# Replacements in a nanobody facing a Hyphomonadaceae antibiotic biosynthesis monooxygenase

## Target and starting design

A phenylalanine on a helix stands out in this site, offering an aromatic face to the binder between a nonpolar loop on one side and acidic residues on the other. The target is an antibiotic biosynthesis monooxygenase from Hyphomonadaceae; the sequence used may be one domain of it. The binder is a nanobody, which meets the target through its three loops, CDR1, CDR2 and CDR3.

Nothing was tested at the bench: every structure and every effect described here was computed by a predictive model.

Target sequence: MSPFYLFAEISPKPEHFEEARDAVMSIVQQTRDEPGCERFDLFENEAEHRLYLFEEWRDQADLDAHYEKPYTAEVFSKYENWLLRAPAVSKMQKRA

Starting nanobody: EVQLVESGGGLVQAGGSLRLSCVASGIKLRFSETAWYRQPPGNERDWVATIMLSITEYADSVKGRFTVSRDNAKNTLYLQMNSLEPEDTATYYCWDQLREIWGQGTLVTVSS

Modelled complex:
């Protein structure tokens, strides 16, 4: 099966940018330790108040399990009131 | 196994209201971008509304008349349809963006 890649753009409200960043920072190690997590990289553009995640998962089932983790759910709970818009999530295939 | 099951469709007079439900299993709707689409008879499937987290978006043709919402405890997505018009007649589908899966649909018929 081909590797499963995600790119997520997260647009926090400016007044919640640091909080949104810290929330996902707090789960990076736990997420990387999950079965089937091959990559979980957080990037930021502080000037634009934007966060990006580049993720690689073995398959859909492993990603589904990630979304069910309590620590993931906590981040989403916090995000419900912190974002300017819904996260933009793209499934991707590696070409090069 | 991920499943989406729609219900609540039926026959309603123009100007009436219906609430559709989409019950999910195998995923948590709270963490998914999920949407309602509709397919009028003999036409292509059209986007109606999307919800992710607490953020909602609507097609212009339904804005102000339809409301999408989610009950996290019941893992159920709703579409409240008010001021229905005959052109709203369609099979309504629930869709999960990340897993690219559809429900089986529920038929709404709006009579004049």

Numbering is sequential along each chain and follows no antibody scheme. The phenylalanine is target Phe76. Near it lie Leu63, Tyr67, Ala73 and Tyr79, the loop from Leu83 to Pro87, and the acidic Asp64, Glu68 and Glu80. Val89 and Lys91 sit on a neighboring strand.

Each step was compared with the best design so far, and its replacements were carried forward only if the calculation favored them.

## 1. Phe31Arg/Arg99Gly

In CDR1, binder Phe31 lay against target Ala73 and Phe76. In CDR3, Arg99 packed against Gln60 and formed a salt bridge with Asp64. The pair Phe31Arg/Arg99Gly was strongly disfavored by the calculation. The model gave no placement reliable enough to read new contacts from. Glycine has no side chain with which to hold Asp64, which may have contributed, but the two changes were not separated.

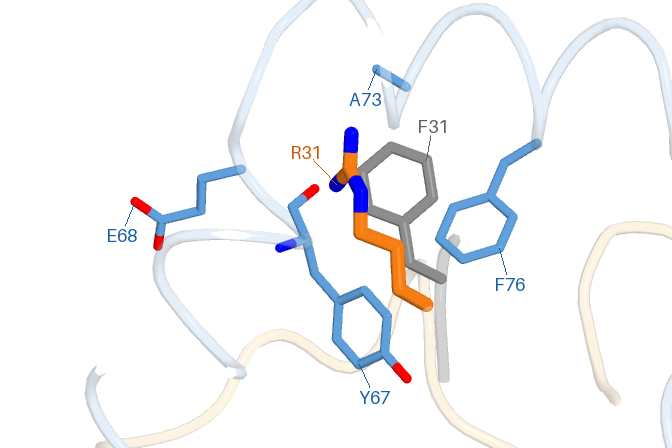
Close-up of Phe31Arg with target residues Tyr67, Glu68, Ala73 and Phe76; the old side chain is gray, the new one orange and the target blue. In every panel, a dashed line is a polar contact in that particular model; the description keeps to bonds found in a majority of the models.

## 2. Gly26Asp/Leu98Tyr

Gly26, in CDR1, had no steady contact with the target. Leu98, in CDR3, packed against target Leu63 and Tyr67, while its backbone hydrogen-bonded to Lys91. The calculation strongly disfavored Gly26Asp/Leu98Tyr, and again the predicted placement was too uncertain to interpret. Tyrosine is bulkier than leucine and may not have fitted the same nonpolar spot, though Gly26Asp could also have mattered.

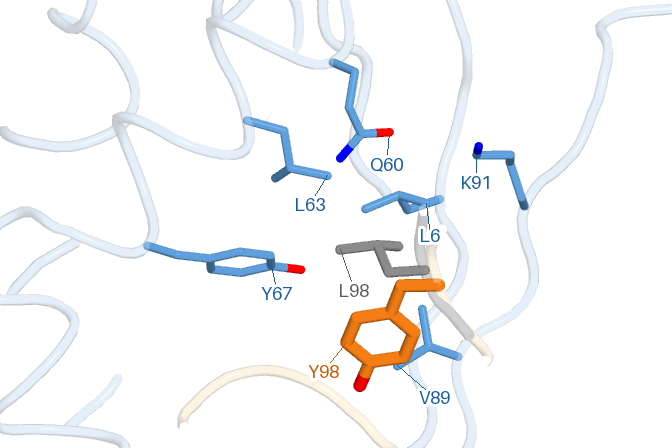
Close-up of Leu98Tyr with target residues Leu6, Gln60, Leu63, Tyr67, Val89 and Lys91.

## 3. Arg30Lys/Phe31Asn/Ile55Phe/Gln97Asn

Arg30 hydrogen-bonded to target Ser77 and paired with Glu80, while Phe31 still covered Ala73 and Phe76. Ile55, in CDR2, packed against Arg85 and Ala86, and the Gln97 side chain hydrogen-bonded to the backbone of Val89. The set Arg30Lys/Phe31Asn/Ile55Phe/Gln97Asn was favored by the calculation, and all four replacements were carried forward.

Lys30 had no steady contact. Asn31 packed against Tyr67, and its side chain hydrogen-bonded to that residue's backbone. Phe55 reached Glu80, Leu83, Arg85 and Ala86, and Asn97 kept the bond to Val89. Ser54 lost its bond to the backbone of Glu80. The larger nonpolar surface of Phe55 probably suited the loop, but the gain belongs to the set.

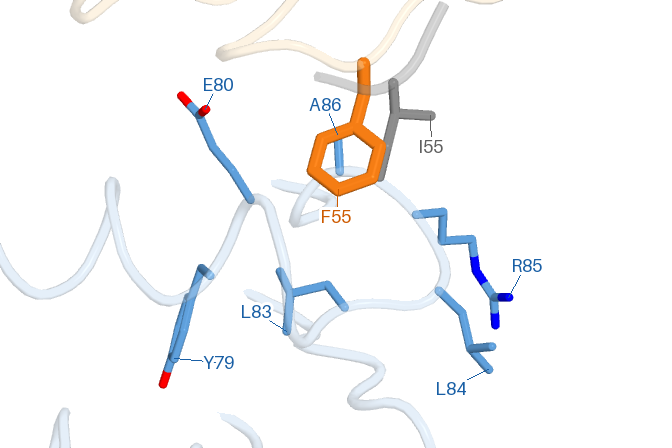
Close-up of Ile55Phe with target residues Tyr79, Glu80, Leu83, Leu84, Arg85 and Ala86.

## 4. Lys28Glu/Leu53Phe

In the best design so far, Lys28 in CDR1 packed against target Glu68, and Leu53 in CDR2 against Phe76 and Glu80. Lys28Glu/Leu53Phe was disfavored by the calculation. Glu28 lost its steady contact, whereas Phe53 spread over Phe76, Tyr79, Glu80, Leu83 and Pro87. Leu98 gained packing on Leu63, but Asn31 lost its bond to the backbone of Tyr67. A likely factor is repulsion between Glu28 and the like-charged Glu68; the broader contact of Phe53 did not make up the difference.

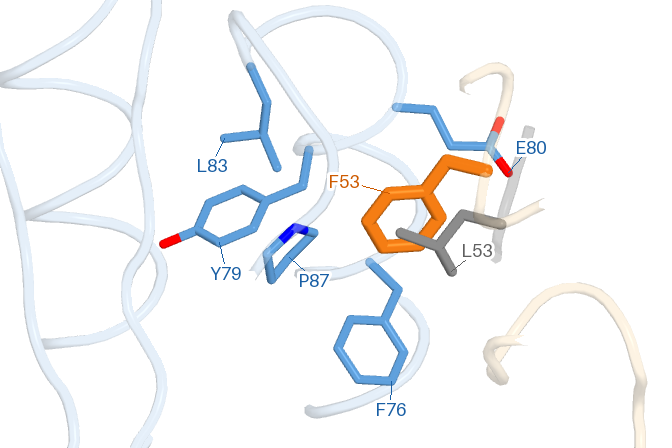
Close-up of Leu53Phe with target residues Phe76, Tyr79, Glu80, Leu83 and Pro87.

## 5. Ile27Ala/Asn31Tyr

Ile27 made only marginal contact with target Asp64. Asn31 packed against Tyr67 and hydrogen-bonded to its backbone. The calculation favored Ile27Ala/Asn31Tyr, so both entered the best design so far. Ala27 remained at the margin near Asp64, while Tyr31 gave up the hydrogen bond and packed against Tyr67, Ala73 and Phe76. Leu98 also gained packing on Leu63. The wider contact at position 31 accompanied the improvement, but cannot be shown to have caused it.

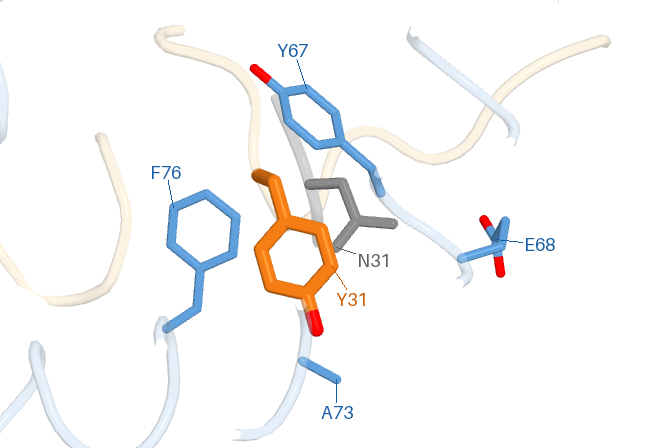
Close-up of Asn31Tyr with target residues Tyr67, Glu68, Ala73 and Phe76.

## 6. Tyr31Asn/Met52Ala

Tyr31 covered target Tyr67, Ala73 and Phe76, and Met52 in CDR2 packed against Ala86 and Pro87. Tyr31Asn/Met52Ala was favored by the calculation, and both replacements were carried forward, returning asparagine to position 31.

Asn31 now packed against Phe76 alone, and Ala52 only grazed Ala86. Elsewhere, Leu53 gained packing on Tyr79 and the Leu98 backbone gained a hydrogen bond to Gln60, while Lys28 lost its packing and salt bridge with Glu68. Smaller side chains may have let the neighboring residues settle better, but the contacts do not fully explain the result.

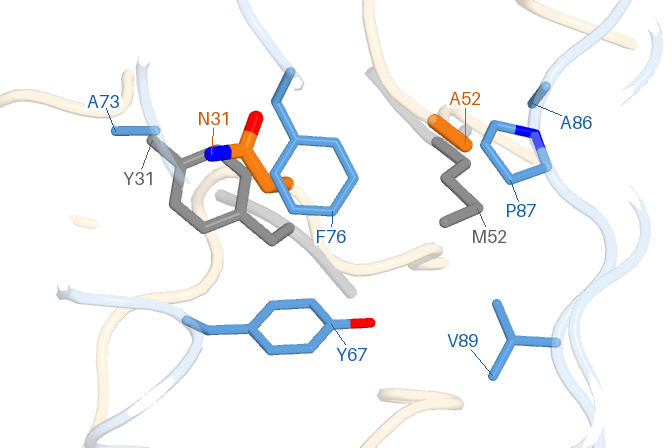
Close-up of Tyr31Asn and Met52Ala with target residues Tyr67, Ala73, Phe76, Ala86, Pro87 and Val89.

## 7. Lys28Asp/Asn97Asp

Lys28 now only grazed target Glu68, while the Asn97 side chain held the backbone of Val89. Disfavored by the calculation, Lys28Asp/Asn97Asp left Asp28 in marginal contact with Glu68 and Asp97 in marginal contact with Val89 and Lys91. Asn31 gained Tyr67, Arg99 gained packing on Asp64, and Glu100 formed a salt bridge with Lys91; Leu53 lost Tyr79. The missing hydrogen bond to Val89 is a plausible cost, though the effect of Lys28Asp was not isolated.

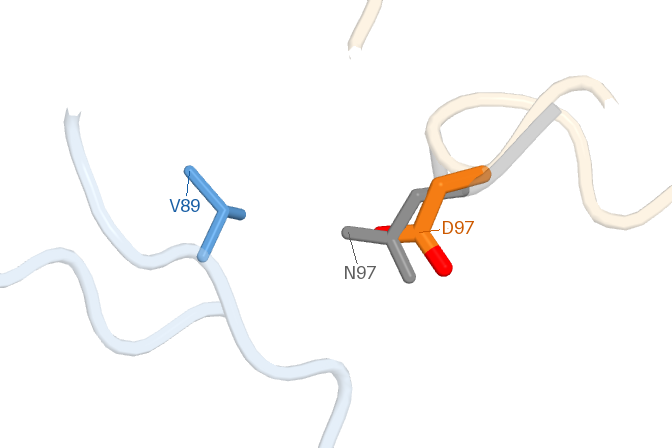
Close-up of Asn97Asp with target residue Val89.

## 8. Leu53Lys/Phe55Glu/Leu98Glu/Arg99His

Leu53 packed against target Phe76, Tyr79, Glu80 and Pro87, and Phe55 against the loop from Leu83 to Ala86. Leu98 sat on Leu63 and Tyr67, with backbone bonds to Gln60 and Lys91. Arg99 packed against Gln60 and paired with Asp64. Leu53Lys/Phe55Glu/Leu98Glu/Arg99His was strongly disfavored by the calculation, with no dependable placement. Charged side chains probably suited these largely nonpolar contacts poorly, but no single replacement can be blamed.

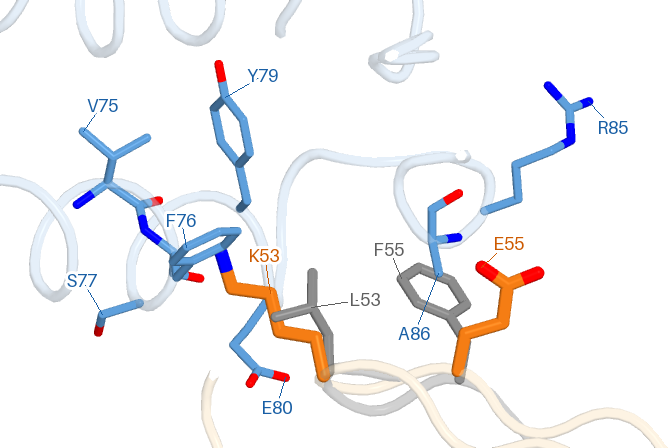
Close-up of Phe55Glu and Leu53Lys, laid onto the earlier design's pose, with target residues Val75, Phe76, Ser77, Tyr79, Glu80, Arg85 and Ala86.

## 9. Asn31Ile/Leu53Ile/Ser54Tyr/Phe55Glu

Asn31 touched target Phe76, and Leu53 covered Phe76, Tyr79, Glu80 and Pro87. Ser54 hydrogen-bonded to Glu80 through both backbone and side chain, and Phe55 lay on the loop from Leu83 to Ala86. The calculation strongly disfavored Asn31Ile/Leu53Ile/Ser54Tyr/Phe55Glu, and the model could not settle the binder's position. Exchanging nonpolar Phe55 for charged glutamate may have weakened the loop contact; the other three changes remain possible causes.

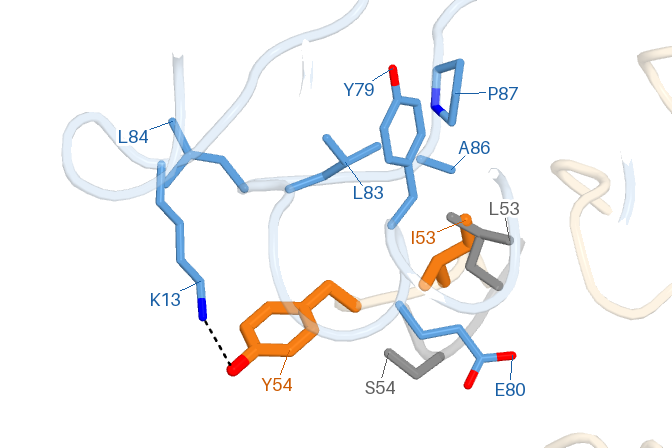
Close-up of Leu53Ile and Ser54Tyr with target residues Lys13, Tyr79, Glu80, Leu83, Leu84, Ala86 and Pro87.

## 10. Asn31Phe/Asn97His

Asn31 packed against target Phe76, and the Asn97 side chain bonded to the backbone of Val89. Asn31Phe/Asn97His was disfavored by the calculation. Phe31 touched Tyr67, Ala73 and Phe76, and His97 kept the bond to Val89. However, Leu53 lost Tyr79, the Leu98 backbone lost Gln60, and Glu100 lost its packing on Lys91. Those losses may have outweighed the added aromatic contact.

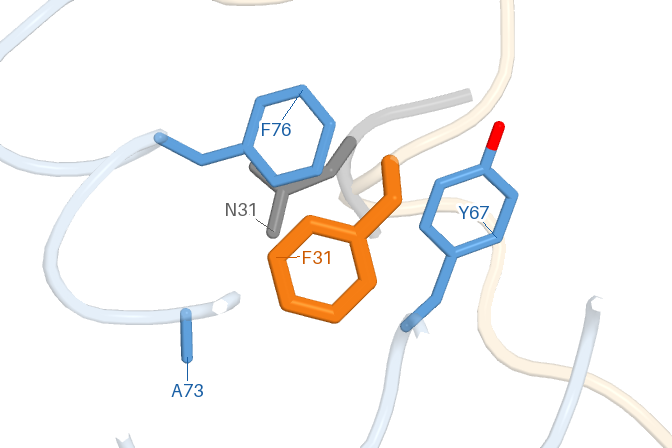
Close-up of Asn31Phe with target residues Tyr67, Ala73 and Phe76.

## 11. Ala52Phe/Phe55Tyr/Arg99Ala/Glu100Leu

Ala52 grazed target Ala86, and Phe55 covered Leu83 to Ala86. Arg99 held Gln60 and Asp64, while Glu100 packed against Lys91. Ala52Phe/Phe55Tyr/Arg99Ala/Glu100Leu was strongly disfavored by the calculation, and the whole binder shifted.

Phe52 packed against Phe76, Ala86 and Pro87. Tyr55 packed against Glu80, Leu83, Leu84 and Arg85, and its side chain hydrogen-bonded to the backbone of Tyr79, Glu80, Trp82 and Leu83. Leu100 met Phe4, Leu6 and Lys91. Ala99 kept only a backbone bond to Gln60, and Leu98 exchanged Leu63 and both backbone bonds for packing on Val89. Loss of the charge pairing with Asp64 is one likely cause within the set.

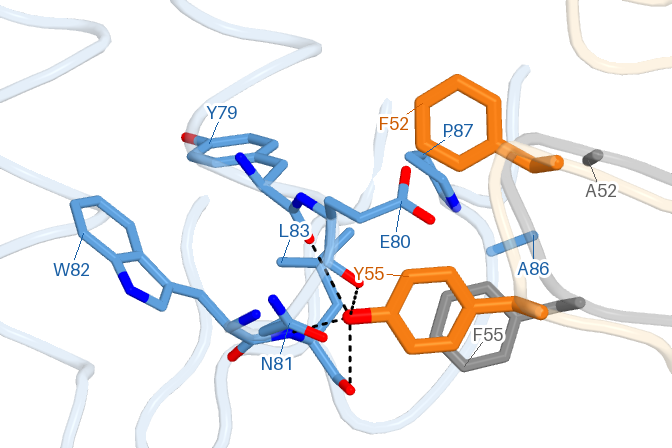
Close-up of Phe55Tyr and Ala52Phe with target residues Tyr79, Glu80, Asn81, Trp82, Leu83, Ala86 and Pro87.

## 12. Asn31Arg/Leu98Phe

Asn31 lay on target Phe76; Leu98 packed against Leu63 and Tyr67, with backbone bonds to Gln60 and Lys91. Strongly disfavored by the calculation, Asn31Arg/Leu98Phe placed Arg31 on Tyr67 and Phe76. Phe98 kept its packing and the Lys91 bond but lost Gln60. Leu53 lost Tyr79, and Ser54 lost both hydrogen bonds to Glu80. The bulk of Phe98 may have disturbed the fit, although Arg31 could have contributed.

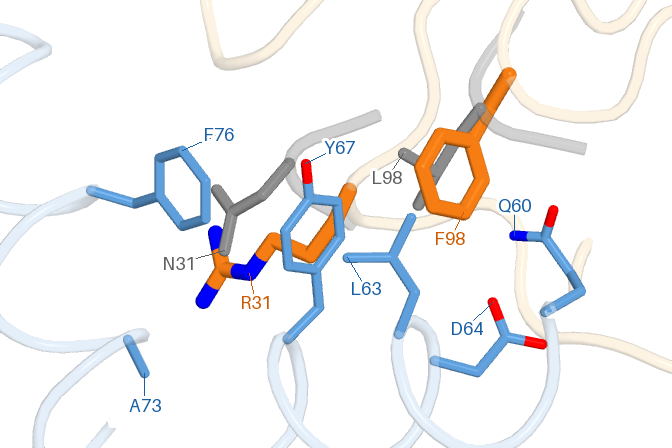
Close-up of Leu98Phe and Asn31Arg with target residues Gln60, Leu63, Asp64, Tyr67, Ala73 and Phe76.

## 13. Arg99Ser/Glu100Asp

Arg99 packed against target Gln60 and paired with Asp64; Glu100 packed against Lys91. The calculation strongly disfavored Arg99Ser/Glu100Asp, and neither new residue held a steady contact. Lys28 and Lys30 formed salt bridges with Glu68, and Asn31 moved from Phe76 to Tyr67. Leu53 lost Tyr79, and the Ser54 backbone lost Glu80. Uncharged serine cannot replace the salt bridge to Asp64, which probably explains part of the result.

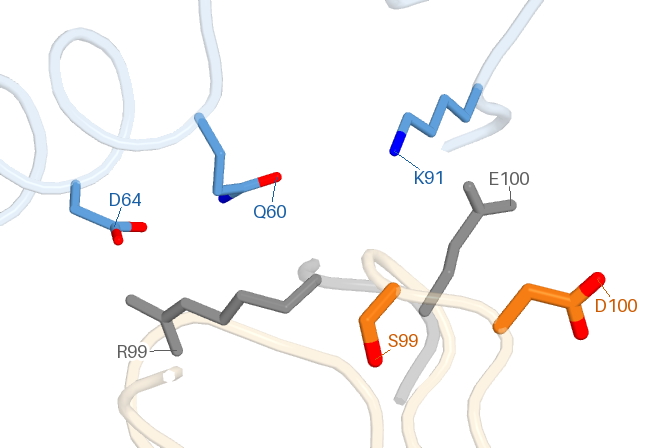
Close-up of Arg99Ser and Glu100Asp with target residues Gln60, Asp64 and Lys91.

## 14. Asn31Asp/Leu98Phe

The old contacts were those of step 12: Asn31 on target Phe76, and Leu98 on Leu63 and Tyr67 with backbone bonds to Gln60 and Lys91. Asn31Asp/Leu98Phe was strongly disfavored by the calculation. Asp31 touched Tyr67 and Phe76 but came close to Glu68, a like charge that probably repelled it. Phe98 kept its packing and lost both backbone bonds. Lys28 paired with Glu68, while Leu53 lost Tyr79 and Ser54 lost its bonds to Glu80.

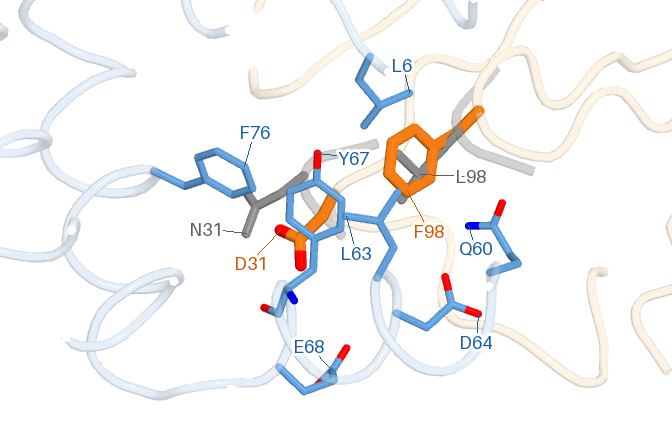
Close-up of Leu98Phe and Asn31Asp with target residues Leu6, Gln60, Leu63, Asp64, Tyr67, Glu68 and Phe76.

## 15. Leu53Trp/Ser54Lys/Asn97Tyr/Arg99Asn

Leu53 packed against target Phe76, Tyr79, Glu80 and Pro87, and Ser54 bonded to Glu80. Asn97 held the Val89 backbone, and Arg99 held Gln60 and Asp64. Leu53Trp/Ser54Lys/Asn97Tyr/Arg99Asn was strongly disfavored by the calculation, and the binder shifted on the target.

Trp53 covered Phe76, Tyr79, Leu83 and Pro87. Lys54 packed against Glu80 and bonded to its backbone through the side chain. Tyr97 found no steady contact, and Asn99 hydrogen-bonded to Lys91. Leu98 left Leu63, Tyr67 and Gln60 for Val89, Ser90 and Lys91. Neutral Asn99 could not preserve the salt bridge to Asp64, a likely but unisolated factor.

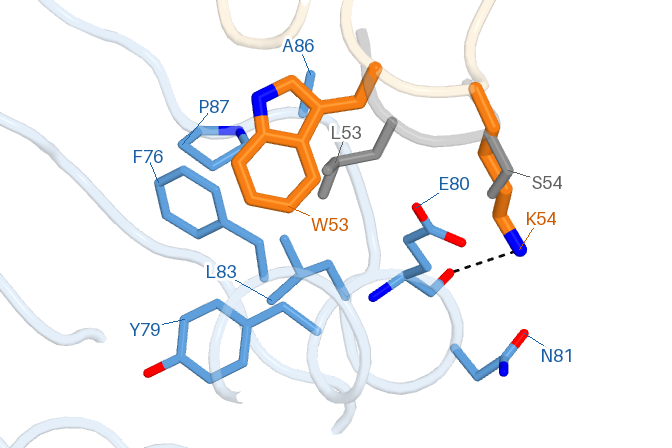
Close-up of Leu53Trp and Ser54Lys with target residues Phe76, Tyr79, Glu80, Asn81, Leu83, Ala86 and Pro87.

## 16. Leu53Ala/Leu98Tyr

Leu53 covered target Phe76, Tyr79, Glu80 and Pro87; Leu98 packed against Leu63 and Tyr67, with backbone bonds to Gln60 and Lys91. Leu53Ala/Leu98Tyr was strongly disfavored by the calculation, which returned no trustworthy placement. Alanine offers less nonpolar surface than leucine and tyrosine is bulkier, so either change may have hurt.

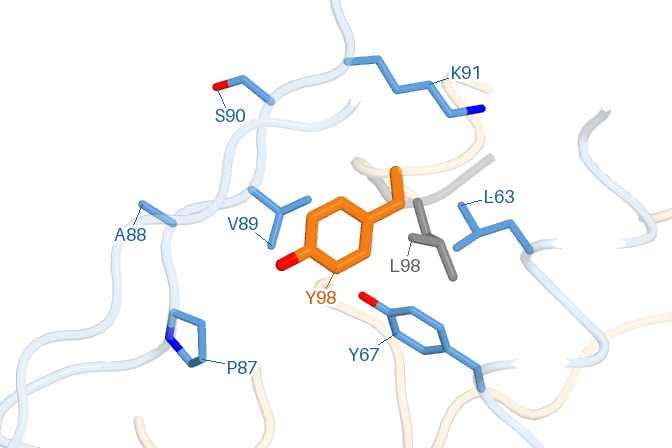
Close-up of Leu98Tyr, laid onto the earlier design's pose, with target residues Leu63, Tyr67, Pro87, Ala88, Val89, Ser90 and Lys91.

## 17. Ala27His/Leu53Arg

Ala27 grazed target Asp64, while Leu53 packed against Phe76, Tyr79, Glu80 and Pro87. Ala27His/Leu53Arg was disfavored by the calculation. His27 had no steady contact, and Arg53 kept only Phe76. Lys28 packed against Glu68, and both Lys28 and Lys30 formed salt bridges with it, but Asn31 lost Phe76 and Ser54 lost its bonds to Glu80. Charged arginine was probably a poorer match than leucine for the nonpolar part of this surface.

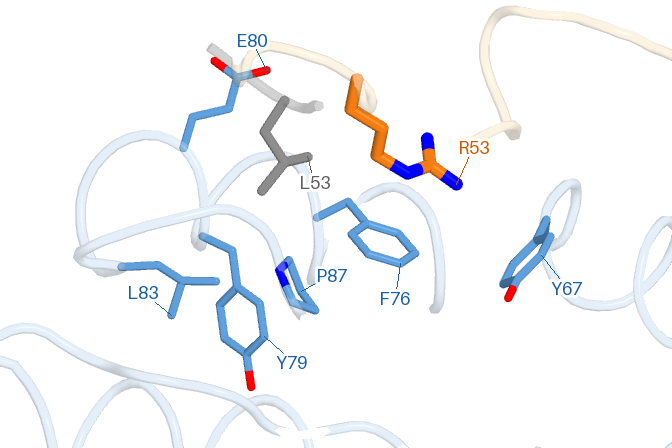
Close-up of Leu53Arg with target residues Tyr67, Phe76, Tyr79, Glu80, Leu83 and Pro87.

## 18. Ala52Leu/Ser54Asn/Leu98Ile/Glu100Met

Ala52 grazed target Ala86, Ser54 bonded to Glu80, and Glu100 packed against Lys91. Leu98 held Leu63 and Tyr67, with backbone bonds to Gln60 and Lys91. The calculation strongly disfavored Ala52Leu/Ser54Asn/Leu98Ile/Glu100Met.

Leu52 packed against Ala86 and Pro87. Asn54 packed against Glu80 and bonded to its backbone through the side chain, and Met100 stayed on Lys91. Lys28 gained packing on Glu68, while Leu53 lost Tyr79. Ile98 retained only the backbone bond to Lys91. Isoleucine is as nonpolar as leucine but differently shaped, which may explain its lost packing.

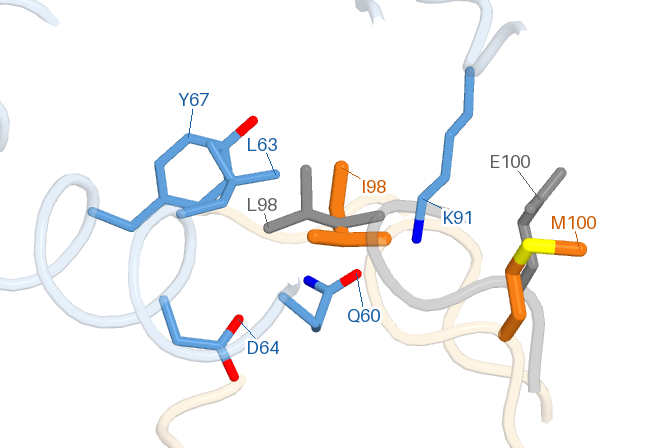
Close-up of Leu98Ile and Glu100Met with target residues Gln60, Leu63, Asp64, Tyr67 and Lys91.

## 19. Phe55Tyr/Leu98Lys

Phe55 lay on the target loop from Leu83 to Ala86, and Leu98 on Leu63 and Tyr67, with backbone bonds to Gln60 and Lys91. Phe55Tyr/Leu98Lys was strongly disfavored by the calculation, and no reliable placement emerged. A charged lysine probably suited the nonpolar spot under Leu98 poorly, but the part played by Phe55Tyr is unknown.

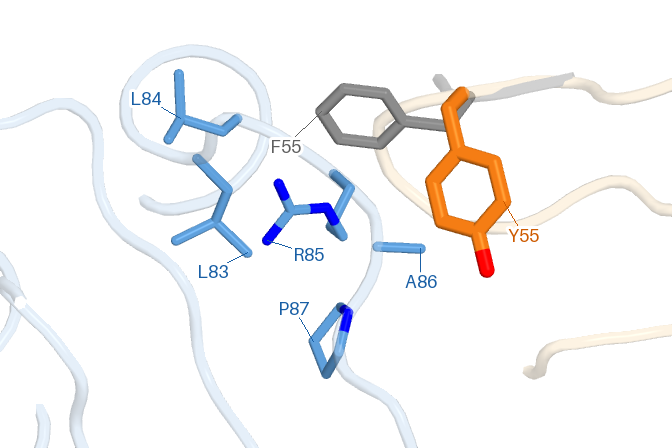
Close-up of Phe55Tyr, laid onto the earlier design's pose, with target residues Leu83, Leu84, Arg85, Ala86 and Pro87.

## Final design

The overall best was the design reached in step 6. It differs from the start by Ile27Ala, Arg30Lys, Phe31Asn, Met52Ala, Ile55Phe and Gln97Asn. Together these were strongly favored by the calculation over the starting design, and the predicted interface carries moderate confidence.

Final nanobody: EVQLVESGGGLVQAGGSLRLSCVASGAKLKNSETAWYRQPPGNERDWVATIALSFTEYADSVKGRFTVSRDNAKNTLYLQMNSLEPEDTATYYCWDNLREIWGQGTLVTVSS

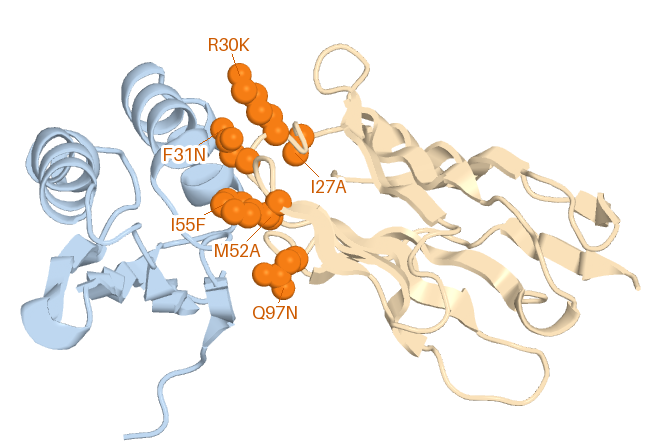
The whole final complex, with the target pale blue, the binder pale orange, and the side chains that differ from the start shown as orange spheres.

## What this target wants from a binder

The predictions favor a CDR3 anchored by Leu98 and Arg99. Position 98 calls for a leucine-sized nonpolar side chain against target Leu63 and Tyr67; aromatic, charged and isoleucine replacements all appeared in strongly disfavored sets. Position 99 calls for a positive charge that pairs with Asp64, and every set without arginine there was strongly disfavored. Since each of these sets held other changes, the lesson is consistent rather than proven.

In CDR2, leucine at 53 is favored against Phe76, Tyr79 and Pro87; larger, smaller and charged substitutes all came in disfavored sets. Phenylalanine at 55 suits the loop from Leu83 to Ala86, and glutamate or tyrosine there fared poorly in company. Small residues are favored at 52 and 54, where serine 54 bonds to Glu80.

Position 97 favors a side chain that can hydrogen-bond to the Val89 backbone, as asparagine does, though histidine kept that bond in a disfavored pair. Position 31 is less clear: asparagine is in the final design, tyrosine was also favored at one stage, and arginine, aspartate, isoleucine and phenylalanine appeared only in disfavored sets. Glu100 is best left alone on present evidence.

The main things to avoid are negative charge at position 28 or 31, near Glu68, charge at the nonpolar positions 53, 55 and 98, and any change that gives up the pairing with Asp64. Wider contact by one residue was not a reliable sign of a better design: several disfavored sets gained it while losing contacts elsewhere.